The target is a DUF3791 domain-containing protein from Bacteroidales.

Target sequence: MSQKERATEFVVFCIENLADRLGVPGSVIFNKLNSIGAISGFLYPSYESLHTQSKEYILDEIQTYISSHNLSIKL

Starting nanobody, numbered sequentially along the chain: QVQLVESGGGMVQPGGSLRLSCAASGFTFSDNNMSWVRRAPGKGPEWVSTILGDGSKTSYADSVKGRFTISRDNAKNTLYLQMNSLKPEDTALYYCTAIMFDYSDSGSDIYIYWGQGTQVTVSS

The predicted pose of the binder on its target:
């Protein structure tokens, strides 16, 4: 299995677990991450450093990333 | 306007208990999942717990399972966090968050509204 294939499995794992954590469909998480460029711009480049961390740490980092890119809303 | 106002923080000794409240307004409270997130000094945000809009399912971070209980009162638009058996490691600013969908543009989107937080300090 190629490194890109392993990183893709990691990305799917992140999406599914974050969706479960937030109580939303995985498609909603994927659409958000894709729309802010997080898959190609954050998850794939960070795969080597992130995939060795705990699940909770990884999900907290992704959630923080989403919050910092809340581009479609005004708080 | 979406507003989330946390209260109930304070100082307690290890082993003590606190109950946090979050008053919500400006949206249909029962339609939206709610979460607690905390930020300890010098650390990034850490997810604590989520409850579905109708209250039918709850989930917790491993570090708080069995000690913390999330609940909601949809008639009062209020989210709660009952914290028992508190440890110094629980010291943090606790935020109430609302998890909302937006389908108004050409696709779906999710965003998270945050309150200002309430401080919990567990000192030994």
């Amino acid at each position: 299995m190629s490194q890109k294939e392993r990183a893709t499995e990691f990305v799917v794992f992140c999406i599914e677990n974050l969706a479960d954590r937030l109580g939303v469909p995985g498609s909603v998480i994927f659409n958000k991450l894709n729309s802010i460029g997080a898959i190609s711009g954050f998850l794939y480049p960070s795969y080597e450093s992130l995939h060795t961390q705990s699940k909770e740490y990884i999900l907290d980092e992704i959630q923080t990333y989403i919050s910092s890119h809340n581009l479609s809303i005004k708080l | 306007q979406v507003q989330l106002v946390e209260s109930g923080g304070g100082m307690v000794q290890p082993g003590g208990s606190l109950r946090l409240s979050c008053a919500a307004s400006g949206f249909t409270f029962s339609d939206n999942n709610m979460s607690w997130v905390r930020r300890a000094p010098g650390k990034g945000p850490e997810w604590v717990s989520t409850i579905l809009g109708d209250g039918s399912k709850t989930s917790y971070a491993d570090s708080v399972k069995g000690r913390f209980t999330i609940s909601r009162d949809n008639a009062k638009n209020t989210l709660y966090l009952q914290m028992n058996s508190l440890k110094p490691e629980d010291t943090a600013l606790y935020y109430c968050t609302a998890i909302m969908f937006d389908y108004s543009d050409s696709g779906s989107d999710i965003y998270i509204y945050w309150g200002q937080g309430t401080q919990v300090t567990v000192s030994s």

Every structure and change in binding here is predicted, not measured.

Problem: Which binds more strongly, a variant with T50M, I99V and Y111S, or the starting nanobody, our first reference?

Solution: The reference is predicted to bind more strongly, so it stays. Its T50, in CDR2, hydrogen-bonds to the target's R21 backbone, which a methionine side chain cannot do. In CDR3, I99 and Y111 rest on target L22 and I73, and both shrink. The variant cannot be placed reliably, so the cause is uncertain.

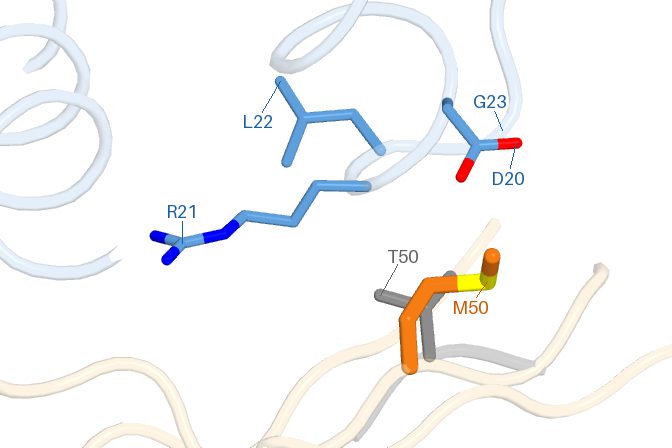
T50M near target R21 and L22, with the old side chain gray, the new one orange and target residues blue. Only one of the repeated predictions is pictured each time, with dashes for its possible hydrogen bonds; only those that persist from model to model count as bonds in the text.

Problem: Is Y103L with I112P an improvement over the reference?

Solution: No, it is a large predicted setback. In CDR3, Y103 only grazes target V28, while the I112 backbone hydrogen-bonds to target N70. Proline restricts the backbone and may disturb that bond, though there is no dependable structure to check.

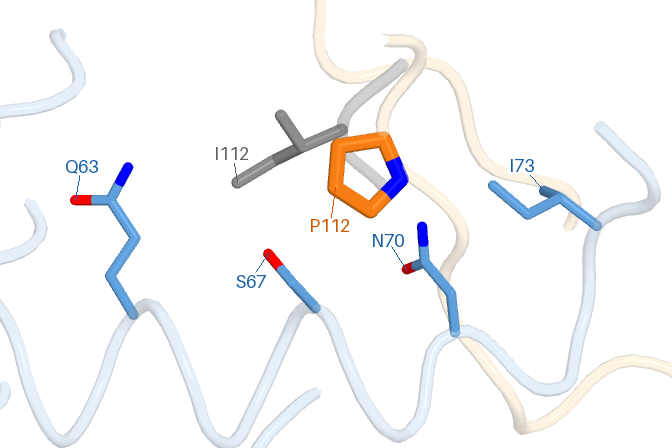
I112P overlaid on the reference pose, near target S67 and N70.

Problem: Do N33V and Y113M give better affinity?

Solution: No, predicted affinity is far poorer, and the pose is unresolved. N33, in CDR1, hydrogen-bonds to the target backbone at L22 and G23, and valine has no polar group to take over. CDR3 also loses the Y113 ring that lies against target I73 and L75.

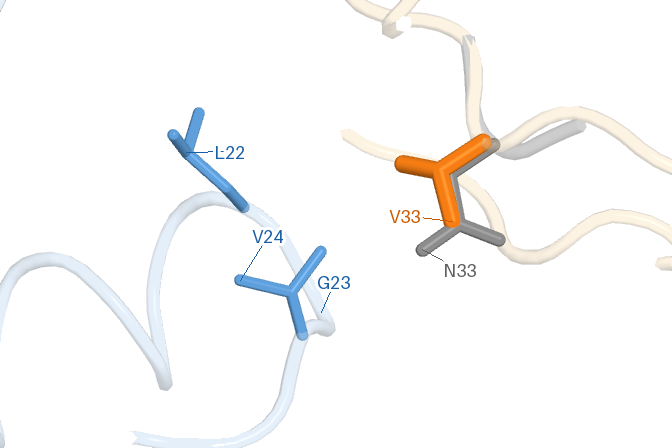
N33V overlaid on the reference pose, near target L22 and G23.

Problem: Rank I99M, F101V and Y111R together against the reference: which binds more strongly?

Solution: The variant is predicted to be far stronger and becomes the reference. M99 keeps the contact with target L22, V101 keeps target V28 while giving up V24 and P25, and R111 meets target N70 instead of I73. Elsewhere, binder L52 and W114 reach target G23 and S67, while binder Y113 leaves I73 and L75. This step alone cannot divide the credit.

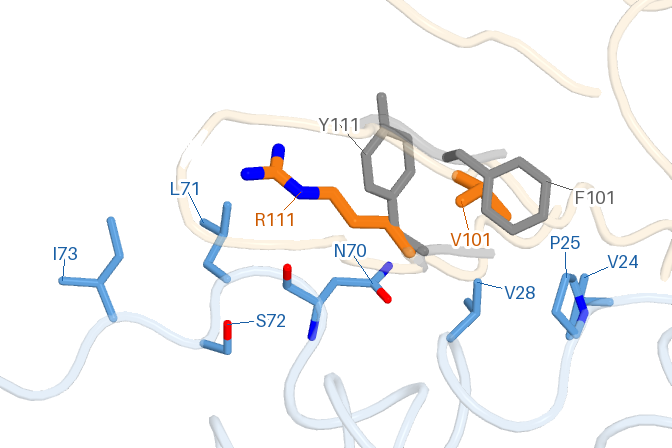
F101V and Y111R near target V24, V28, N70 and I73.

Problem: Does V101I with R111E improve on the new reference?

Solution: No, modelled binding weakens. I101 adds a contact with target V24, but E111 only brushes target K32 and N70. The pose shifts, and binder I110 loses target V24 while I112 loses its backbone bond to N70, which may outweigh the gains.

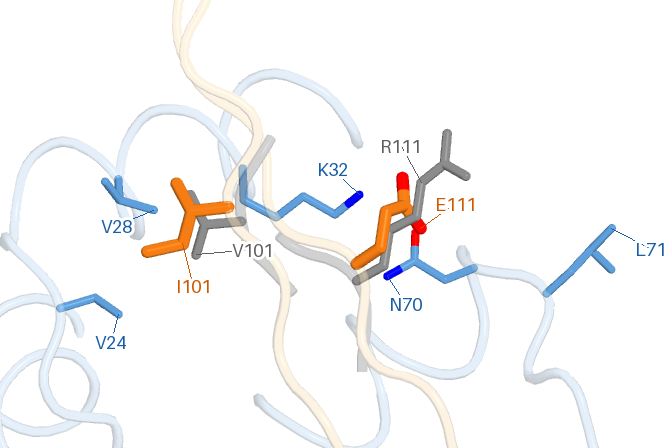
V101I and R111E near target V24, V28, K32 and N70.

Problem: Do R111H, I112N and Y113L raise affinity?

Solution: No, computed affinity falls sharply, with no trustworthy pose. This CDR3 stretch lies along target N70, with I112 also against target I66. A polar asparagine may suit that hydrophobic neighbor poorly, but the other changes could matter too.

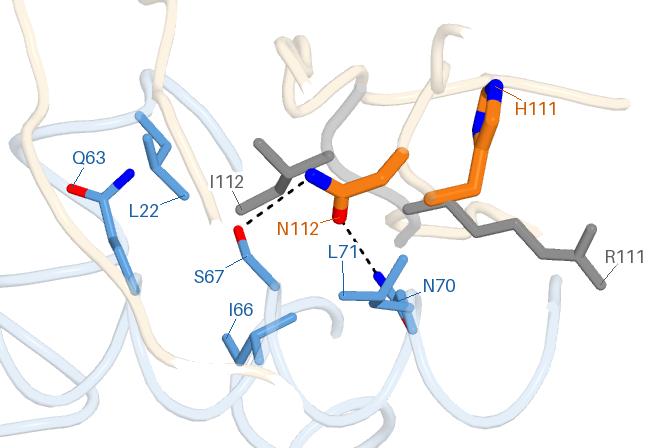
R111H and I112N near target I66 and N70.

Problem: Which binds more tightly, the reference or a variant with S35R, Y103Q and I110T?

Solution: The reference, by a wide predicted margin. Its Y103 and I110 both cover target V28, and I110 also touches V24 and K32. Polar replacements probably cover this patch less well, and arginine may crowd the spot where CDR1's S35 skims target L22. The variant's placement is uncertain.

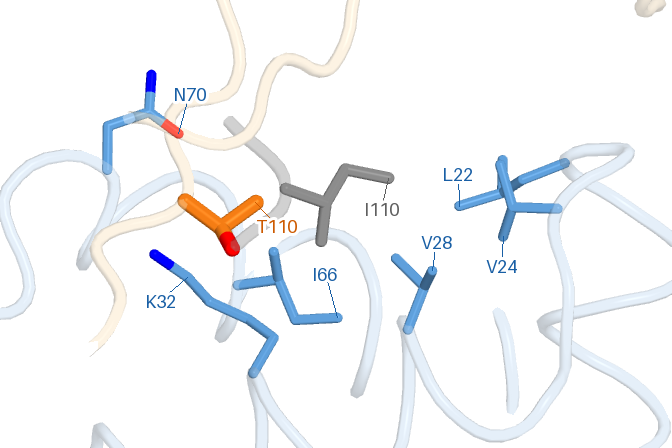
I110T overlaid on the reference pose, near target V24, V28 and K32.

Problem: Is V101A an improvement?

Solution: No, this single change is predicted to be far worse. V101 sits against target V28, and alanine's lone methyl group is probably too short to fill that space. No convincing pose emerges.

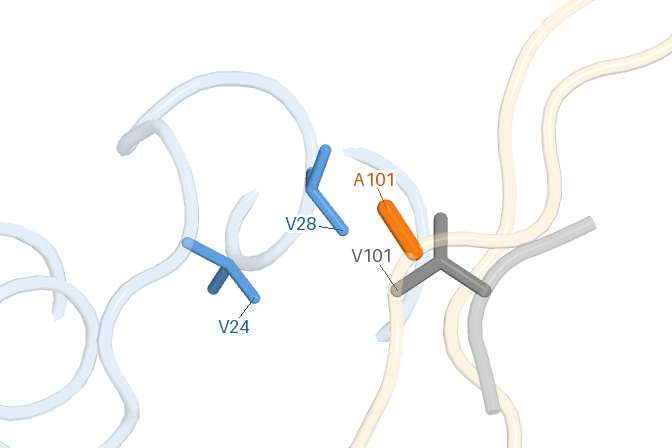
V101A near target V24 and V28.

Problem: Do L52W, S108V and I112L give better affinity?

Solution: No, expected affinity is much poorer. Tryptophan adds bulk where CDR2's L52 meets target G23, valine removes the S108 hydroxyl that bonds to target N31, and leucine reshapes the side chain facing target I66. Without a reliable pose, all remain suspects.

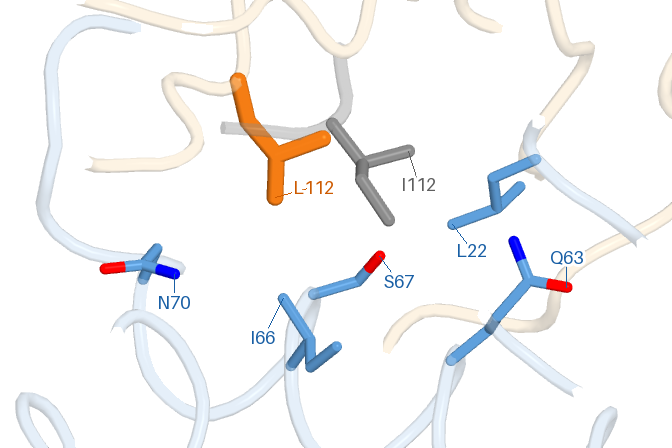
I112L near target L22, I66 and N70.

Problem: How does a variant with Y103D, D109I and R111K rank against the reference?

Solution: It is modelled as far weaker, with no settled pose. D109I removes a salt bridge to target K32, and Y103D puts a charge beside hydrophobic target V28. Either could be costly, while R111K at least keeps the same charge near target N70.

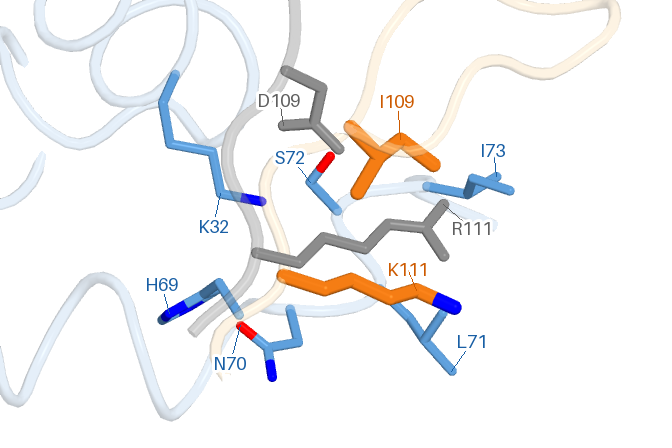
D109I and R111K overlaid on the reference pose, near target K32 and N70.

Problem: Is I112L an improvement on its own?

Solution: No, predicted binding drops steeply. Leucine keeps the backbone bond to target N70 but loses contact with I66. Binder L52, I110 and W114 also lose interactions, although M99 gains target V24. The two side chains are isomers, so the branching point seems to matter.

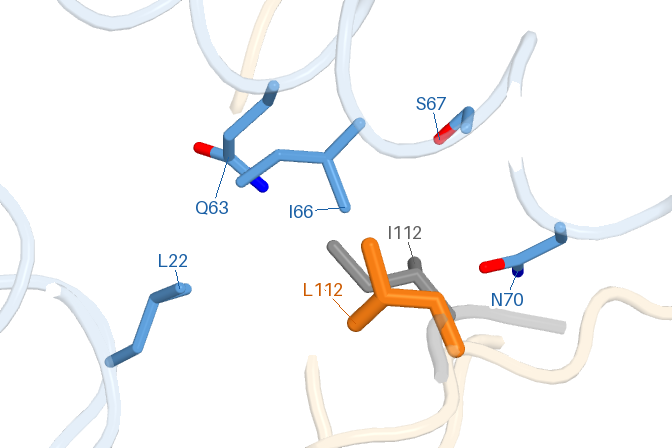
I112L near target I66, S67 and N70.

Problem: Does N33M give better affinity?

Solution: No, computed affinity is far poorer, and the binder cannot be positioned with confidence. Methionine cannot replace asparagine's hydrogen bonds to the target's L22 and G23 backbone. With nothing else changed, this suggests that those bonds anchor CDR1.

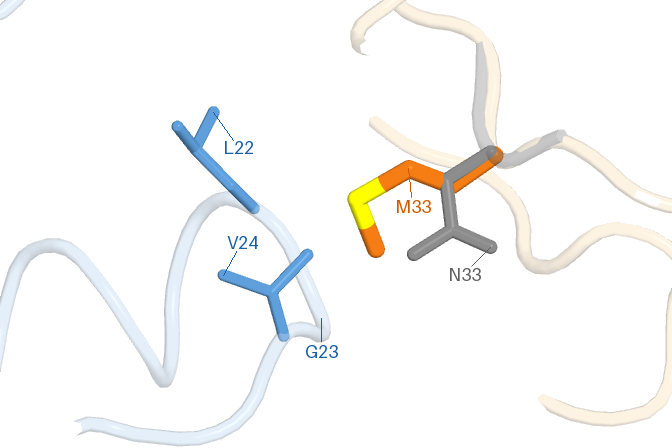
N33M overlaid on the reference pose, near target L22, G23 and V24.

Problem: Rank I110L with I112L against the reference: which binds more strongly?

Solution: The prediction favors the reference. L110 holds on to target K32 but loses V24 and V28, and binder L52 and W114 lose contacts too. This time L112 does reach target I66, perhaps explaining why the loss is smaller than with I112L alone.

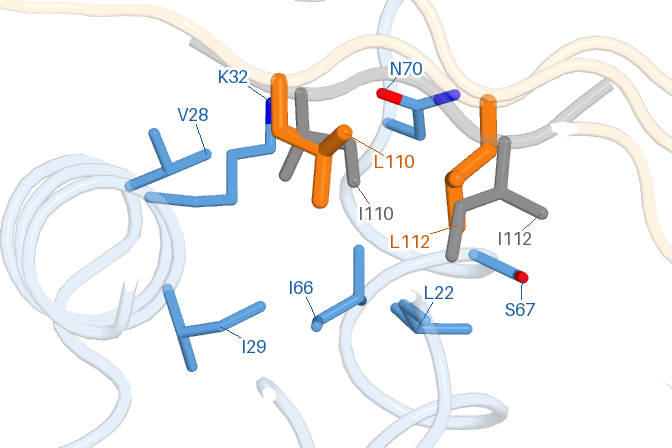
I110L and I112L near target V28, K32, I66 and N70.

Problem: Is M99I an improvement?

Solution: Yes, predicted binding improves, and this variant becomes the reference. Both side chains lean on target L22, and binder L52 loses its contact with G23, so the contacts do not explain the gain. Since isoleucine is the starting residue, the earlier triple change probably owes its advantage to F101V, Y111R or both.

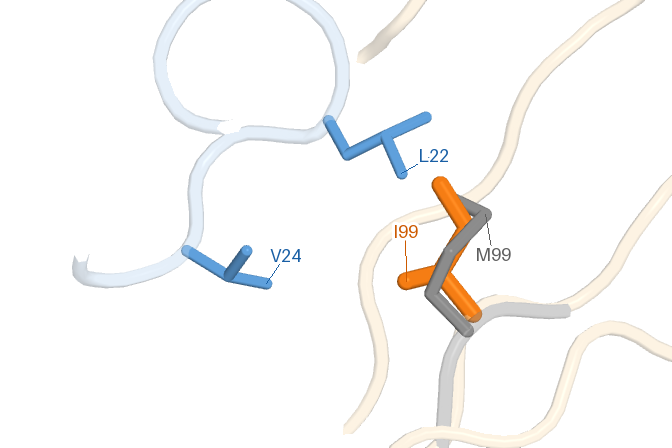
M99I near target L22 and V24.

Problem: Do N33E, T50N and S108K strengthen binding?

Solution: No, expected affinity is far lower, and the pose is unclear. All three original side chains make hydrogen bonds: N33 and T50 to the target backbone from R21 to G23, and S108 to target N31. The replacements are polar but longer, and may miss the required geometry.

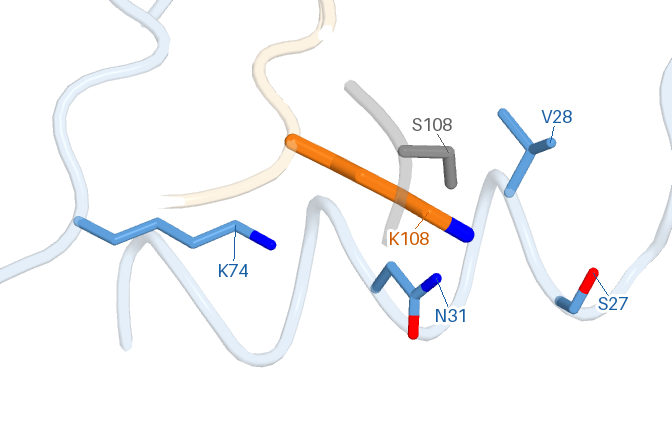
S108K overlaid on the reference pose, near target S27, V28 and N31.

Problem: Which binds more strongly, V101W or the reference?

Solution: The reference is predicted to be stronger. Tryptophan touches target V24 and P25 as well as V28, much as the starting phenylalanine does, so lost contacts are not the explanation. A bulky ring may fit this loop less comfortably than valine.

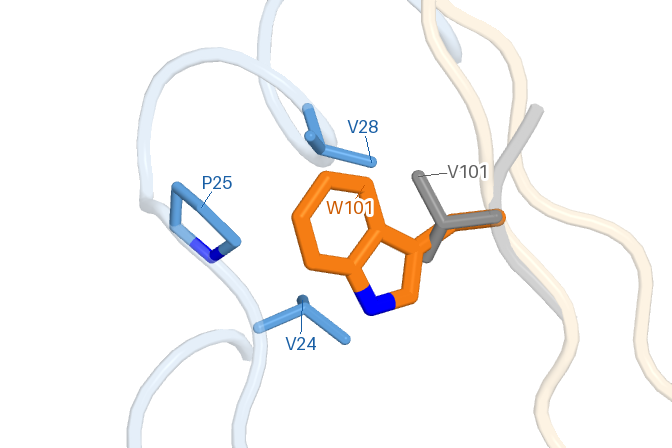
V101W near target V24, P25 and V28.

Problem: Is T50Y with R111Q an improvement?

Solution: No, it is a large computed loss, without a credible pose. Tyrosine may be too big for the spot where T50 bonds to the target's R21 backbone and touches L22. Glutamine also shortens and neutralizes the side chain against target N70.

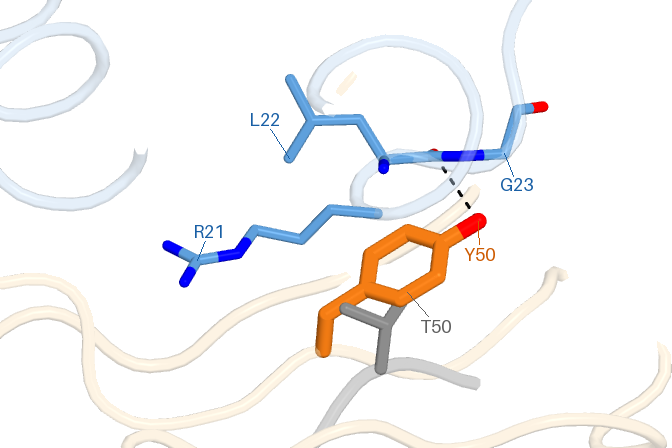
T50Y near target R21, L22 and G23.

Problem: Do I110Y and R111E give better affinity?

Solution: Yes, predicted affinity is better, and both changes carry forward. Y110 gives up target V24 but adds L22 and I29, keeping V28 and K32. E111 forms a salt bridge with target K32 and a hydrogen bond to N70. These gains apparently outweigh losing binder I112's backbone bond to N70 and W114's contact with target S67. R111E makes neither bond when paired with V101I, so its value probably depends on its neighbors.

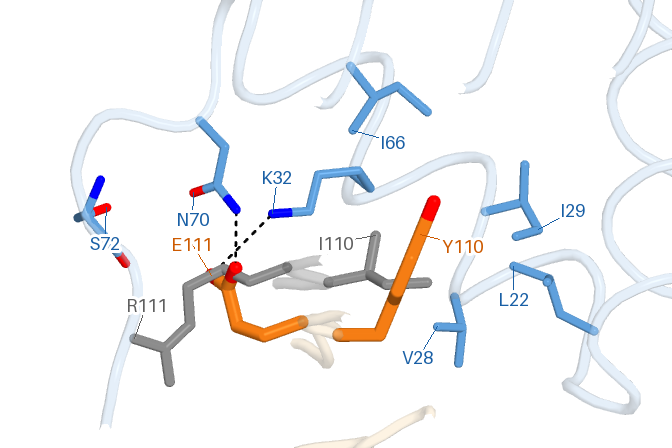
I110Y and R111E near target L22, I29, K32 and N70.

Problem: How does N33K with Y103F rank against the reference?

Solution: It is predicted to bind far more weakly, and its placement is unreliable. Lysine probably cannot reproduce N33's bonds to the target's L22 and G23 backbone. Y103F keeps a ring for target V28 and looks milder, but is not tested alone.

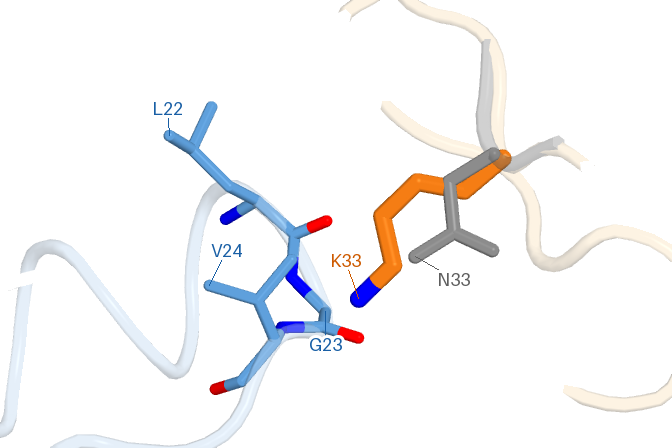
N33K overlaid on the reference pose, near target L22 and G23.

The best design differs from the start by F101V, I110Y and Y111E. It is predicted to bind far more strongly than the start, with a confidently modelled interface.

Final sequence: QVQLVESGGGMVQPGGSLRLSCAASGFTFSDNNMSWVRRAPGKGPEWVSTILGDGSKTSYADSVKGRFTISRDNAKNTLYLQMNSLKPEDTALYYCTAIMVDYSDSGSDYEIYWGQGTQVTVSS

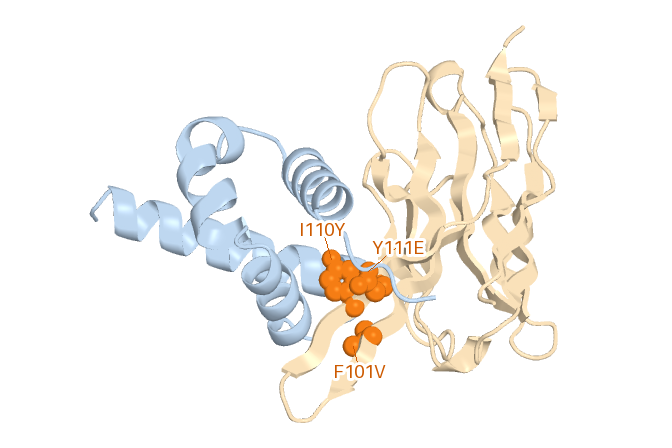
The final complex, with the target pale blue, the binder pale orange and side chains that differ from the start as orange spheres.

For this target, the predictions favor short hydrogen-bonding side chains, binder N33 and T50, against the target backbone from R21 to G23. The evidence is firmest for N33, since every variant that replaces it fares far worse.

Over the target's hydrophobic L22, V24, V28 and I29, they favor carefully sized CDR3 side chains: isoleucine over methionine at 99, and valine over alanine or tryptophan at 101. Tyrosines at 103 and 110 complete the cover. Beside them, binder D109 and E111 pair with target K32, and S108 bonds to target N31. Support for these last five positions comes only from combined changes, so Y110 and E111 are best kept as a pair.

The predictions argue against long or nonpolar side chains at binder position 33, leucine for isoleucine at 112 and, more tentatively, small polar residues over the hydrophobic patch or extra bulk at 50. At 101, they favor a compact fit over a ring that touches more of the target.